The target is the ACB domain of mouse acyl-CoA-binding domain-containing protein 5.

Target sequence: YETRFEAAVKVIQSLPKNGSFQPTNEMMLKFYSFYKQATEGPCKLSRPGFWDPIGRYKWDAWSSLGDMTKEEAMIAYVEEMKKIIETMPM

Starting minibinder: SEERIRRIARALRRELAGAAEEIFSGAENVYEIVDEIIERVRRRFGLSDRVVRAIRLIVRNGVRYVLENPGDINEEFFLDAVIARVTEYLREL

Backbone model:
């Protein structure tokens, strides 16, 4: 599953930014949060300052995964990628 | 009230969306543009100086992120993040 996770990360990173497919904020946040959990584990960073809207938005998504294990996060990332690929317009 | 907060948030989101090209292109006057947007929202809703200063800080910090990290986030992400923070501020008043 580590090998599948690494392949899924490459697929997501290679999606064309200006192509016909534009991921929603929910999709972007899911991939970001699963990636952080899979590579660094549960969020141990302090919540960014109240006045940092972007940092807080990202931190909240990662922190919301709680104590999900790295293995569970890798699996979740791959499964989310599969869902997106199956519905992605060509 | 929750209804008033939602109205403020929607108005601010609409105004910021209207300036997205200037924000994401890094127009030299982008901070003047966002300050004027916030003043229009102040006038419409009768916001206090304290509330206006808070909203301005949040919005300007979001704009600074876009300018310092080109290509990292898109318009929808920027709007969702900034509006969520402003909304949370307003709920805590």
């Amino acid at each position: 599953y580590e090998t599948r996770f690494e392949a899924a990360v490459k697929v997501i990173q290679s999606l064309p930014k200006n192509g016909s497919f534009q991921p929603t904020n929910e999709m972007m946040l899911k991939f970001y949060s699963f990636y952080k959990q899979a590579t660094e584990g549960p969020c141990k960073l302090s919540r960014p300052g109240f006045w940092d809207p972007i940092g807080r938005y990202k931190w909240d998504a990662w922190s919301s995964l709680g104590d999900m294990t790295k293995e569970e996060a890798m699996i979740a990332y791959v499964e989310e990628m599969k869902k997106i690929i199956e519905t992605m317009p060509m | 009230s929750e209804e008033r907060i939602r109205r403020i948030a929607r108005a601010l989101r609409r105004e910021l969306a209207g300036a997205a090209e200037e924000i994401f292109s890094g127009a030299e006057n982008v901070y003047e543009i966002v300050d004027e947007i916030i003043e229009r929202v102040r006038r419409r809703f009768g916001l206090s100086d304290r509330v206006v200063r808070a909203i301005r800080l949040i919005v300007r910090n979001g704009v600074r992120y876009v300018l310092e990290n080109p290509g990292d986030i898109n318009e929808e992400f920027f709007l969702d993040a900034v509006i969520a923070r402003v909304t949370e501020y307003l709920r805590e008043l």

Every statement about binding here comes from prediction, with structures and outcomes alike computed rather than measured.

The first mutant changes isoleucine 58 to phenylalanine, glycine 71 to leucine and aspartate 80 to threonine, and is predicted to lower affinity. In the starting binder, Ile58 on helix 3 rests against target Trp51 and Pro53, loop residue Gly71 grazes target Lys17, and Asp80 on helix 4 hydrogen-bonds to target Asn25. The mutant cannot be placed reliably on the target, so no new contacts explain the loss. The starting design remains the parent.

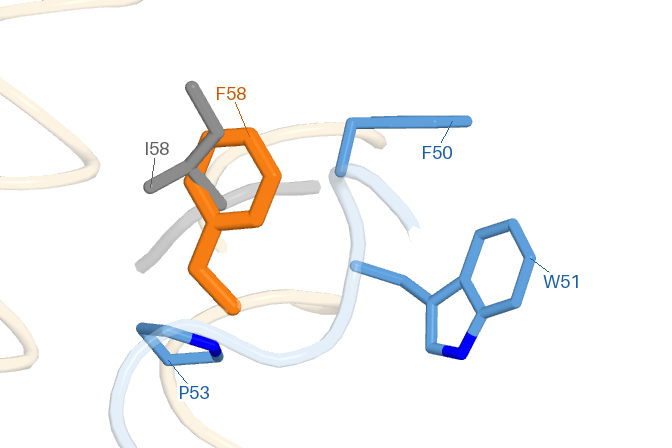
Isoleucine 58 to phenylalanine, with the old side chain gray, the new one orange, and target Phe50, Trp51 and Pro53 blue. Throughout, dashed lines are the polar contacts of just the one model drawn; the text follows the consensus of the predictions, so the two can differ.

For glutamate 76 to arginine, on helix 4, the predicted consequence for complex formation is a gain. Glu76 lies against target Asn25 and makes a backbone hydrogen bond with it. Arg76 stays against that residue but bonds to the backbone of target Pro23, probably because its long side chain offers donors that glutamate lacks. Binder Glu88 also meets target Phe50. This mutant becomes the parent.

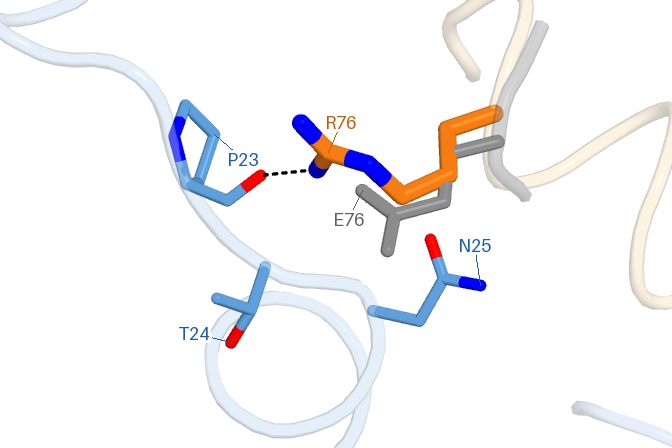
Glutamate 76 to arginine, beside target Pro23, Thr24 and Asn25.

Arginine 85 to aspartate, further along helix 4, is computed to be strongly favorable. Arg85 holds a positive charge close to target Arg47 and Arg56. Asp85 keeps the contacts with target Phe50 and Pro53 and forms a salt bridge with Arg56, while binder Glu88 leaves Phe50 to pair with Arg47. Helix 3 also trades some contact with target Trp51 for Phe50. Turning repulsion into attraction is the likely source of the gain, and Asp85 is carried forward.

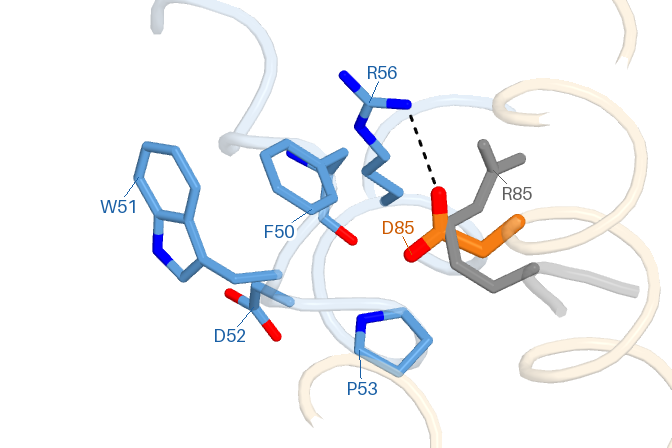
Arginine 85 to aspartate, with target Phe50, Pro53 and Arg56.

With loop residue asparagine 74 changed to arginine, the binder is expected to bind less strongly. Asn74 only brushes target Pro23, Asn25 and Met28, and Arg74 does no more with target Lys17, Gln22 and Pro23. Binder Phe77 loses its contact with target Met28, which may be the cost, along with a positive charge near Lys17. The parent keeps Asn74.

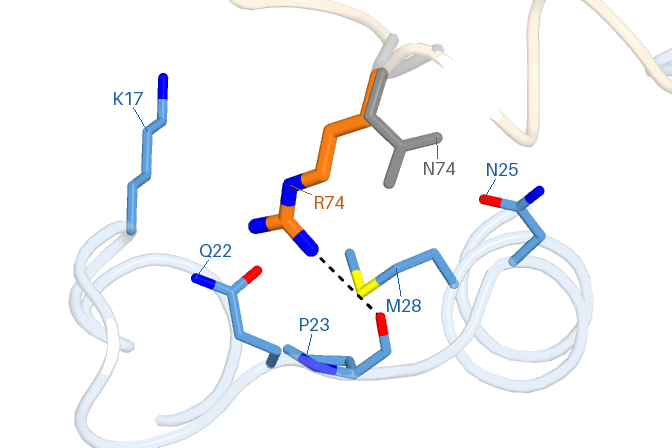
Asparagine 74 to arginine, among target Lys17, Gln22, Pro23, Asn25 and Met28.

The mutant combining leucine 57 to tryptophan, asparagine 61 to leucine and phenylalanine 77 to isoleucine is modelled as sharply affinity-lowering. On the parent's helix 3, Leu57 touches target Phe50 and Trp51, and Asn61 hydrogen-bonds to the Trp51 backbone, which a leucine side chain cannot do. On helix 4, Phe77 spans target Asn25, Met28, Leu29, Tyr57 and Lys58. No dependable complex emerges to show which change matters, and all are dropped.

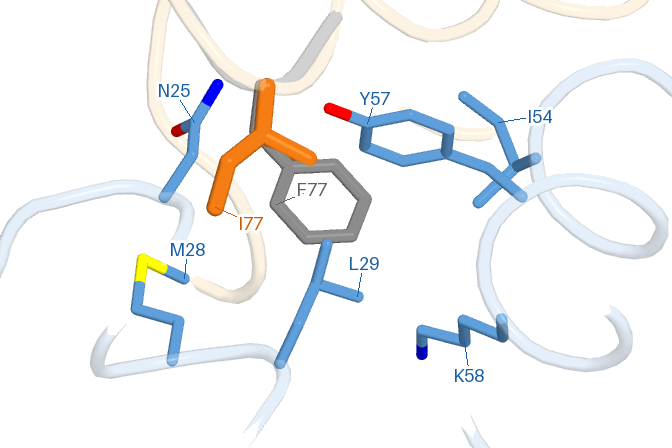
Phenylalanine 77 to isoleucine, overlaid on the parent's pose near target Asn25, Met28, Leu29 and Tyr57.

Changing leucine 57 to lysine, aspartate 72 to glutamate and phenylalanine 77 to valine brings a large predicted loss in complex formation. Binder Lys57 keeps target Trp51 but not Phe50, while Glu72 preserves the loop's salt bridge to target Lys58. Binder Val77 no longer reaches target Met28, Leu29 or Lys58, and binder Asp80 loses its bond to target Asn25. Valine may be too small to replace the ring, though its effect is not isolated. The parent stands.

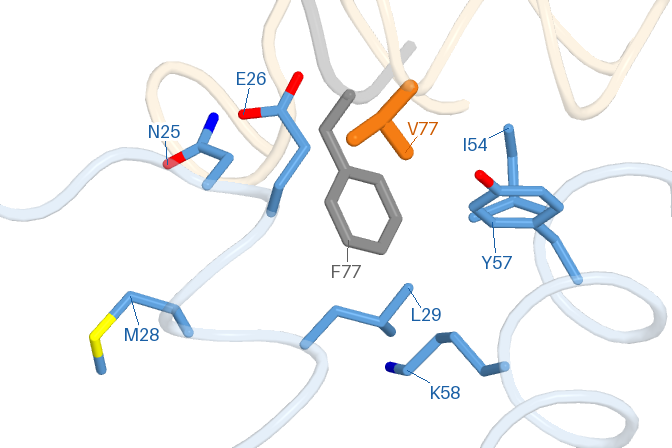
Phenylalanine 77 to valine, with target Asn25, Glu26, Met28, Leu29 and Tyr57.

Together, aspartate 72 to glutamine, aspartate 80 to tyrosine and aspartate 85 to leucine are predicted to be strongly unfavorable. On the binder, Gln72 reduces the salt bridge with target Lys58 to a hydrogen bond, Tyr80 touches target Asn25 without bonding to it, and Leu85 adds contact with target Trp51 but cannot pair with Arg56. Extra nonpolar surface seems a poor exchange for these carboxylates, and the aspartates stay.

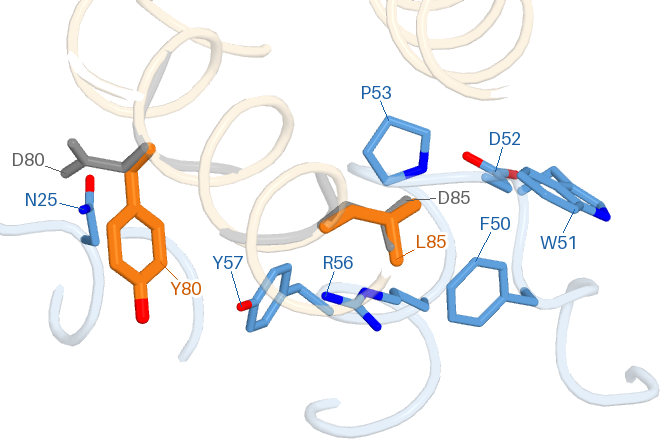
Aspartate 85 to leucine and aspartate 80 to tyrosine near target Asn25, Arg56 and Tyr57, with the parent overlaid on the new pose.

Bearing leucine 57 to tyrosine and asparagine 74 to leucine, the binder is predicted to bind far less strongly. Its placement is too uncertain to read contacts from. A tyrosine might crowd target Phe50 and Trp51 where binder Leu57 fits, but the loop change could also contribute. Neither is kept.

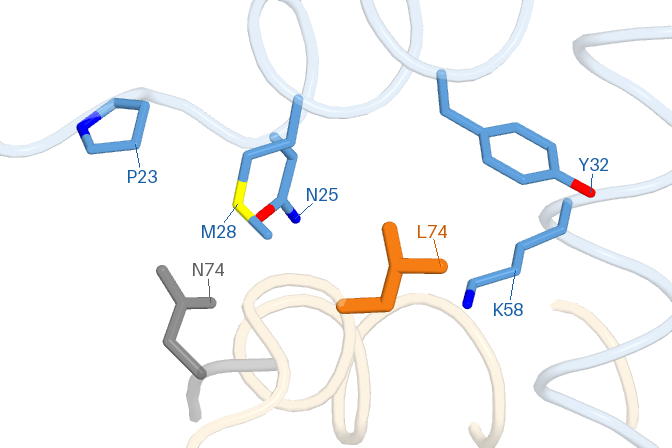
Asparagine 74 to leucine, overlaid on the parent's pose near target Pro23, Asn25 and Met28.

The helix 4 mutant with alanine 84 to glutamate and tyrosine 89 to histidine is computed to enhance affinity. Binder Ala84 has no stable contact, whereas Glu84 reaches target Tyr57, albeit near the like charge of target Asp60. Binder His89 settles against target Phe50, which Tyr89 only skims in the parent. Either new contact could account for the gain, and both changes enter the parent.

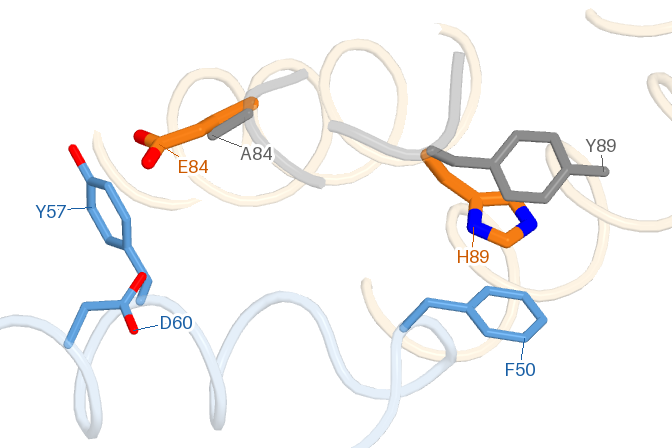
Alanine 84 to glutamate and tyrosine 89 to histidine, with target Phe50, Tyr57 and Asp60.

For alanine 11 to glutamate, asparagine 74 to threonine and glutamate 84 to aspartate, the modelled result is a gain in complex formation. Binder position 11, on helix 1, has no lasting target contact in either form. Binder Thr74 rests on target Met28, plausibly through its methyl group. The shorter Asp84 hydrogen-bonds to target Tyr57 and is no longer close to target Asp60, and binder Phe77 picks up target Ile54. The credit cannot be divided, and all three changes are carried forward.

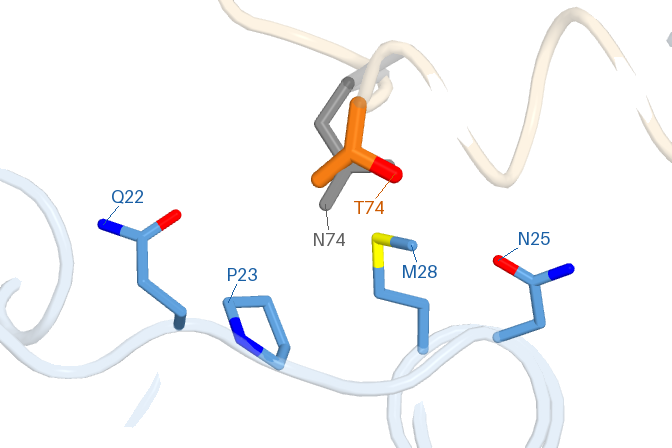
Asparagine 74 to threonine, beside target Gln22, Pro23, Asn25 and Met28.

Asparagine 61 to isoleucine, tyrosine 65 to leucine and phenylalanine 77 to tyrosine are jointly predicted to be very unfavorable. The first two remove the helix 3 groups that hydrogen-bond to the target's Trp51 backbone and Lys58. The third adds a hydroxyl to a ring lying among target Met28, Leu29 and Ile54. Any of these could hurt, but there is no trustworthy complex to inspect. The parent is unchanged.

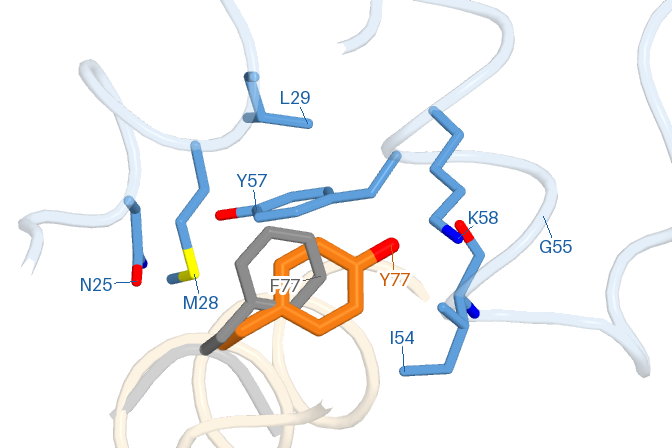
Phenylalanine 77 to tyrosine, overlaid on the parent's pose among target Met28, Leu29, Ile54 and Tyr57.

With leucine 57, phenylalanine 77 and aspartate 85 each changed to isoleucine, the binder is expected to bind much more weakly. Ile57 loses target Phe50, Ile77 keeps only target Asn25 and Tyr57, and Ile85 gives up the salt bridge to target Arg56. The hydrogen bonds from binder Asp80 and Asp84 also disappear. Hydrophobicity alone apparently cannot replace the parent's shape and charge, and the mutant is set aside.

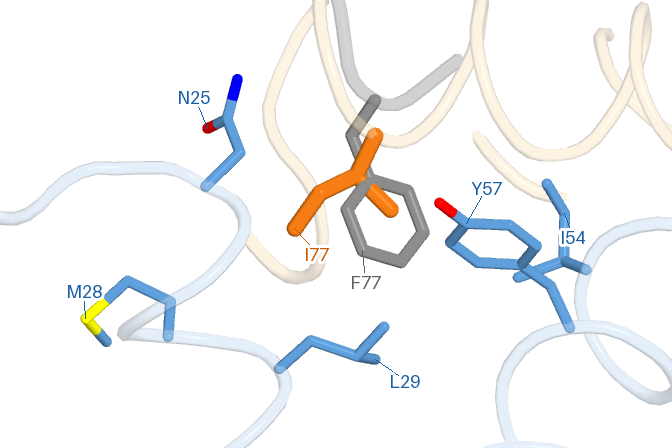
Phenylalanine 77 to isoleucine, with target Asn25, Met28, Leu29, Ile54 and Tyr57.

The mutant carrying glycine 62 to alanine, phenylalanine 77 to leucine and aspartate 84 to glutamate is predicted to lower affinity greatly. Binder position 62, on helix 3, grazes target Pro53 either way. Leu77 holds target Asn25, Leu29 and Tyr57 but loses Met28 and Ile54, while binder Glu84 forfeits the Tyr57 hydrogen bond and again approaches target Asp60. Binder Val82 also leaves Pro53. The changes at 77 and 84 look the likelier causes, and the parent stays.

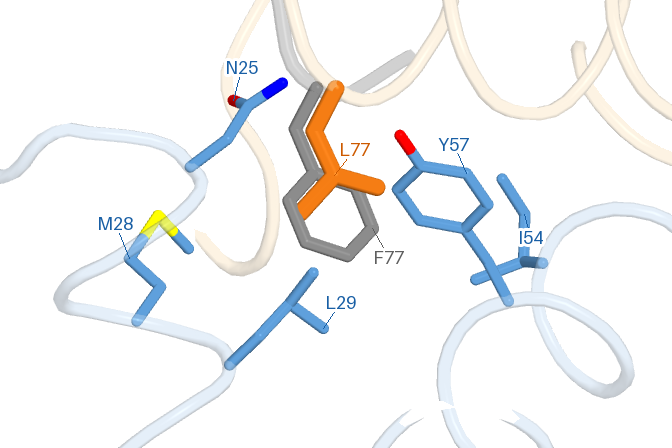
Phenylalanine 77 to leucine, with target Asn25, Met28, Leu29, Ile54 and Tyr57.

For aspartate 72 to tryptophan alone, the computed consequence is a large loss in complex formation. The indole lies against target Pro16 and Met28, and the salt bridge to target Lys58 is gone. Binder Tyr65 also loses its bond to Lys58, and binder Phe77 loses target Met28 and its backbone bond to target Asn25. Despite a new bond from binder Thr74 to Asn25, the pattern suggests that Asp72 helps seat its neighbors, and it is retained.

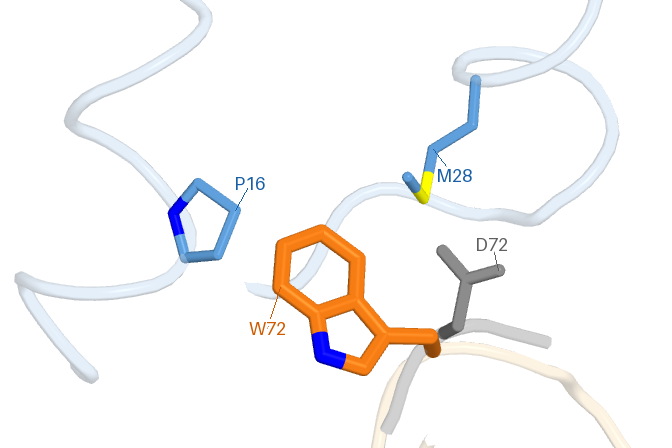
Aspartate 72 to tryptophan near target Pro16 and Met28, with the parent overlaid on the new pose.

Phenylalanine 77 to glutamate, alanine 81 to glycine and histidine 89 to arginine are modelled as highly unfavorable in combination. The parent's Ala81 fits against target Pro53 and Tyr57, and glycine would remove its methyl group and could loosen helix 4. The other changes put charges against largely nonpolar surfaces. Without a reliable complex these remain inferences, and none of the changes is kept.

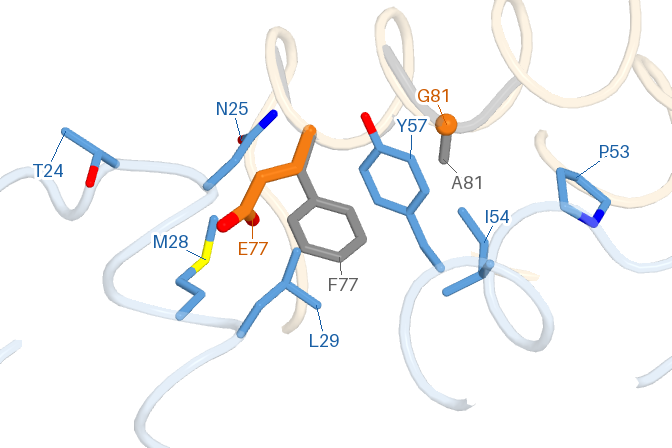
Phenylalanine 77 to glutamate and alanine 81 to glycine, overlaid on the parent's pose near target Met28, Leu29, Pro53 and Tyr57.

Bearing only phenylalanine 77 to glutamate, the binder is again predicted to bind far less strongly, with no well-defined position on the target. This change is therefore enough by itself for a large loss. A carboxylate probably cannot shed its water cheaply beside target Met28, Leu29 and Ile54, nor cover them as the ring does. The parent keeps Phe77.

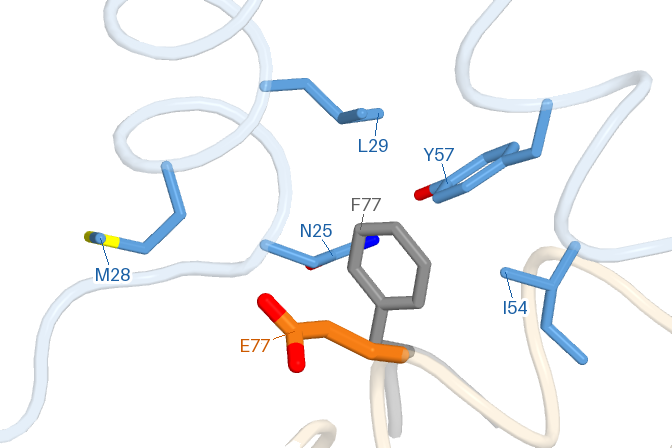
Phenylalanine 77 to glutamate, with target Asn25, Met28, Leu29, Ile54 and Tyr57.

The tyrosine 65 to phenylalanine mutant is computed to be affinity-lowering. The binder's ring still lies on target Ile54, but the hydrogen bond to target Lys58 goes with the hydroxyl. No other contact changes, which points to that bond as a useful one. Tyr65 stays in the parent.

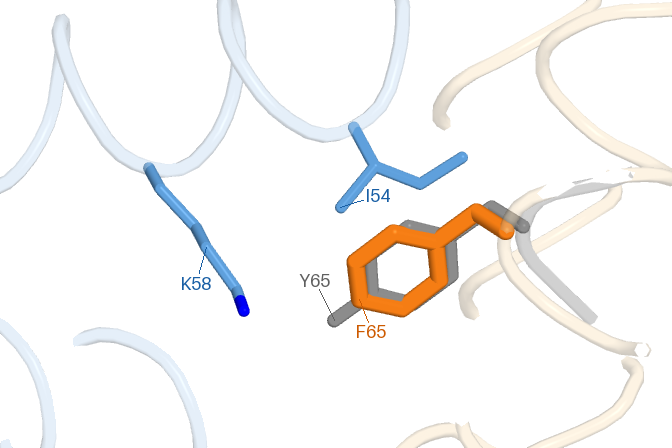
Tyrosine 65 to phenylalanine, beside target Ile54 and Lys58.

Changing glutamate 88 to tyrosine, on helix 4, gives a predicted loss in complex formation. The parent's Glu88 forms salt bridges with target Arg47 and Arg56, whereas Tyr88 hardly reaches Arg56. A neutral ring seems to offer this basic patch little, and the glutamate is retained.

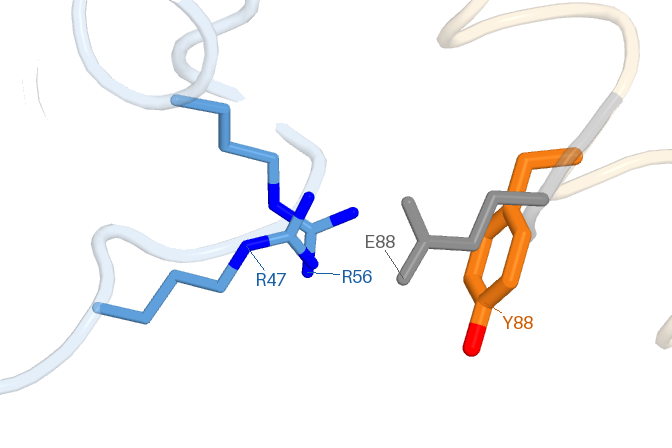
Glutamate 88 to tyrosine, beside target Arg47 and Arg56.

Histidine 89 to isoleucine is predicted to be unfavorable. Both binder side chains rest against target Phe50, so the contacts do not explain the difference, although a compact, flat ring may fit better than a branched chain. The parent keeps His89.

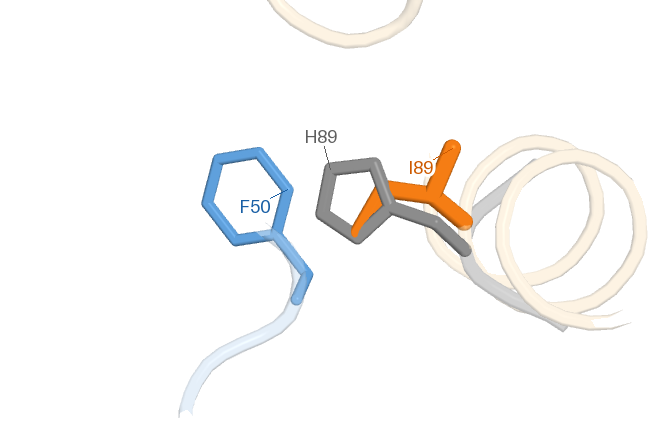
Histidine 89 to isoleucine, against target Phe50.

The best design overall is this parent, which differs from the start by Glu11, Thr74, Arg76, Asp84, Asp85 and His89. It is predicted to bind far better than the starting design, through a confidently modelled interface.

Final sequence: SEERIRRIARELRRELAGAAEEIFSGAENVYEIVDEIIERVRRRFGLSDRVVRAIRLIVRNGVRYVLENPGDITERFFLDAVIDDVTEHLREL

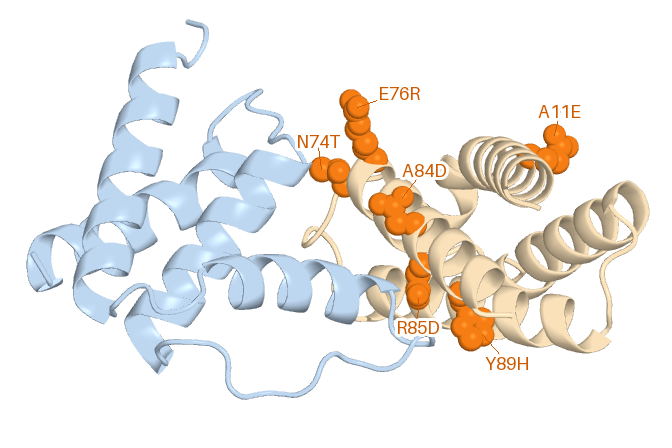
The final complex, with the target pale blue, the binder pale orange and the side chains that differ from the start as orange spheres.

The predictions favor a binder that covers the target's nonpolar residues with helices 3 and 4 and meets its basic residues with acids. Binder Asp85, the largest gain from a single change, pairs with target Arg56, binder Glu88 with target Arg47 and Arg56, and binder Asp72 with target Lys58, which also takes a hydrogen bond from binder Tyr65. Binder position 77 favors phenylalanine against target Met28, Leu29, Ile54 and Tyr57. Every mutant replacing it fares far worse, though only glutamate is tested alone.

Other preferences rest mostly on combined changes: binder Leu57, Ile58 and Asn61 along target Phe50 to Pro53, binder Thr74 on target Met28, and binder Asp80, Ala81 and Asp84 around target Tyr57. At binder position 89, histidine is preferred to isoleucine, and at 76 arginine is preferred to glutamate, although its bond to target Pro23 does not persist in the final model. The predictions argue against positive charge facing the target's arginines, hydrophobic replacements for the salt-bridging acids, arginine at binder position 74, and a smaller or charged side chain at 77.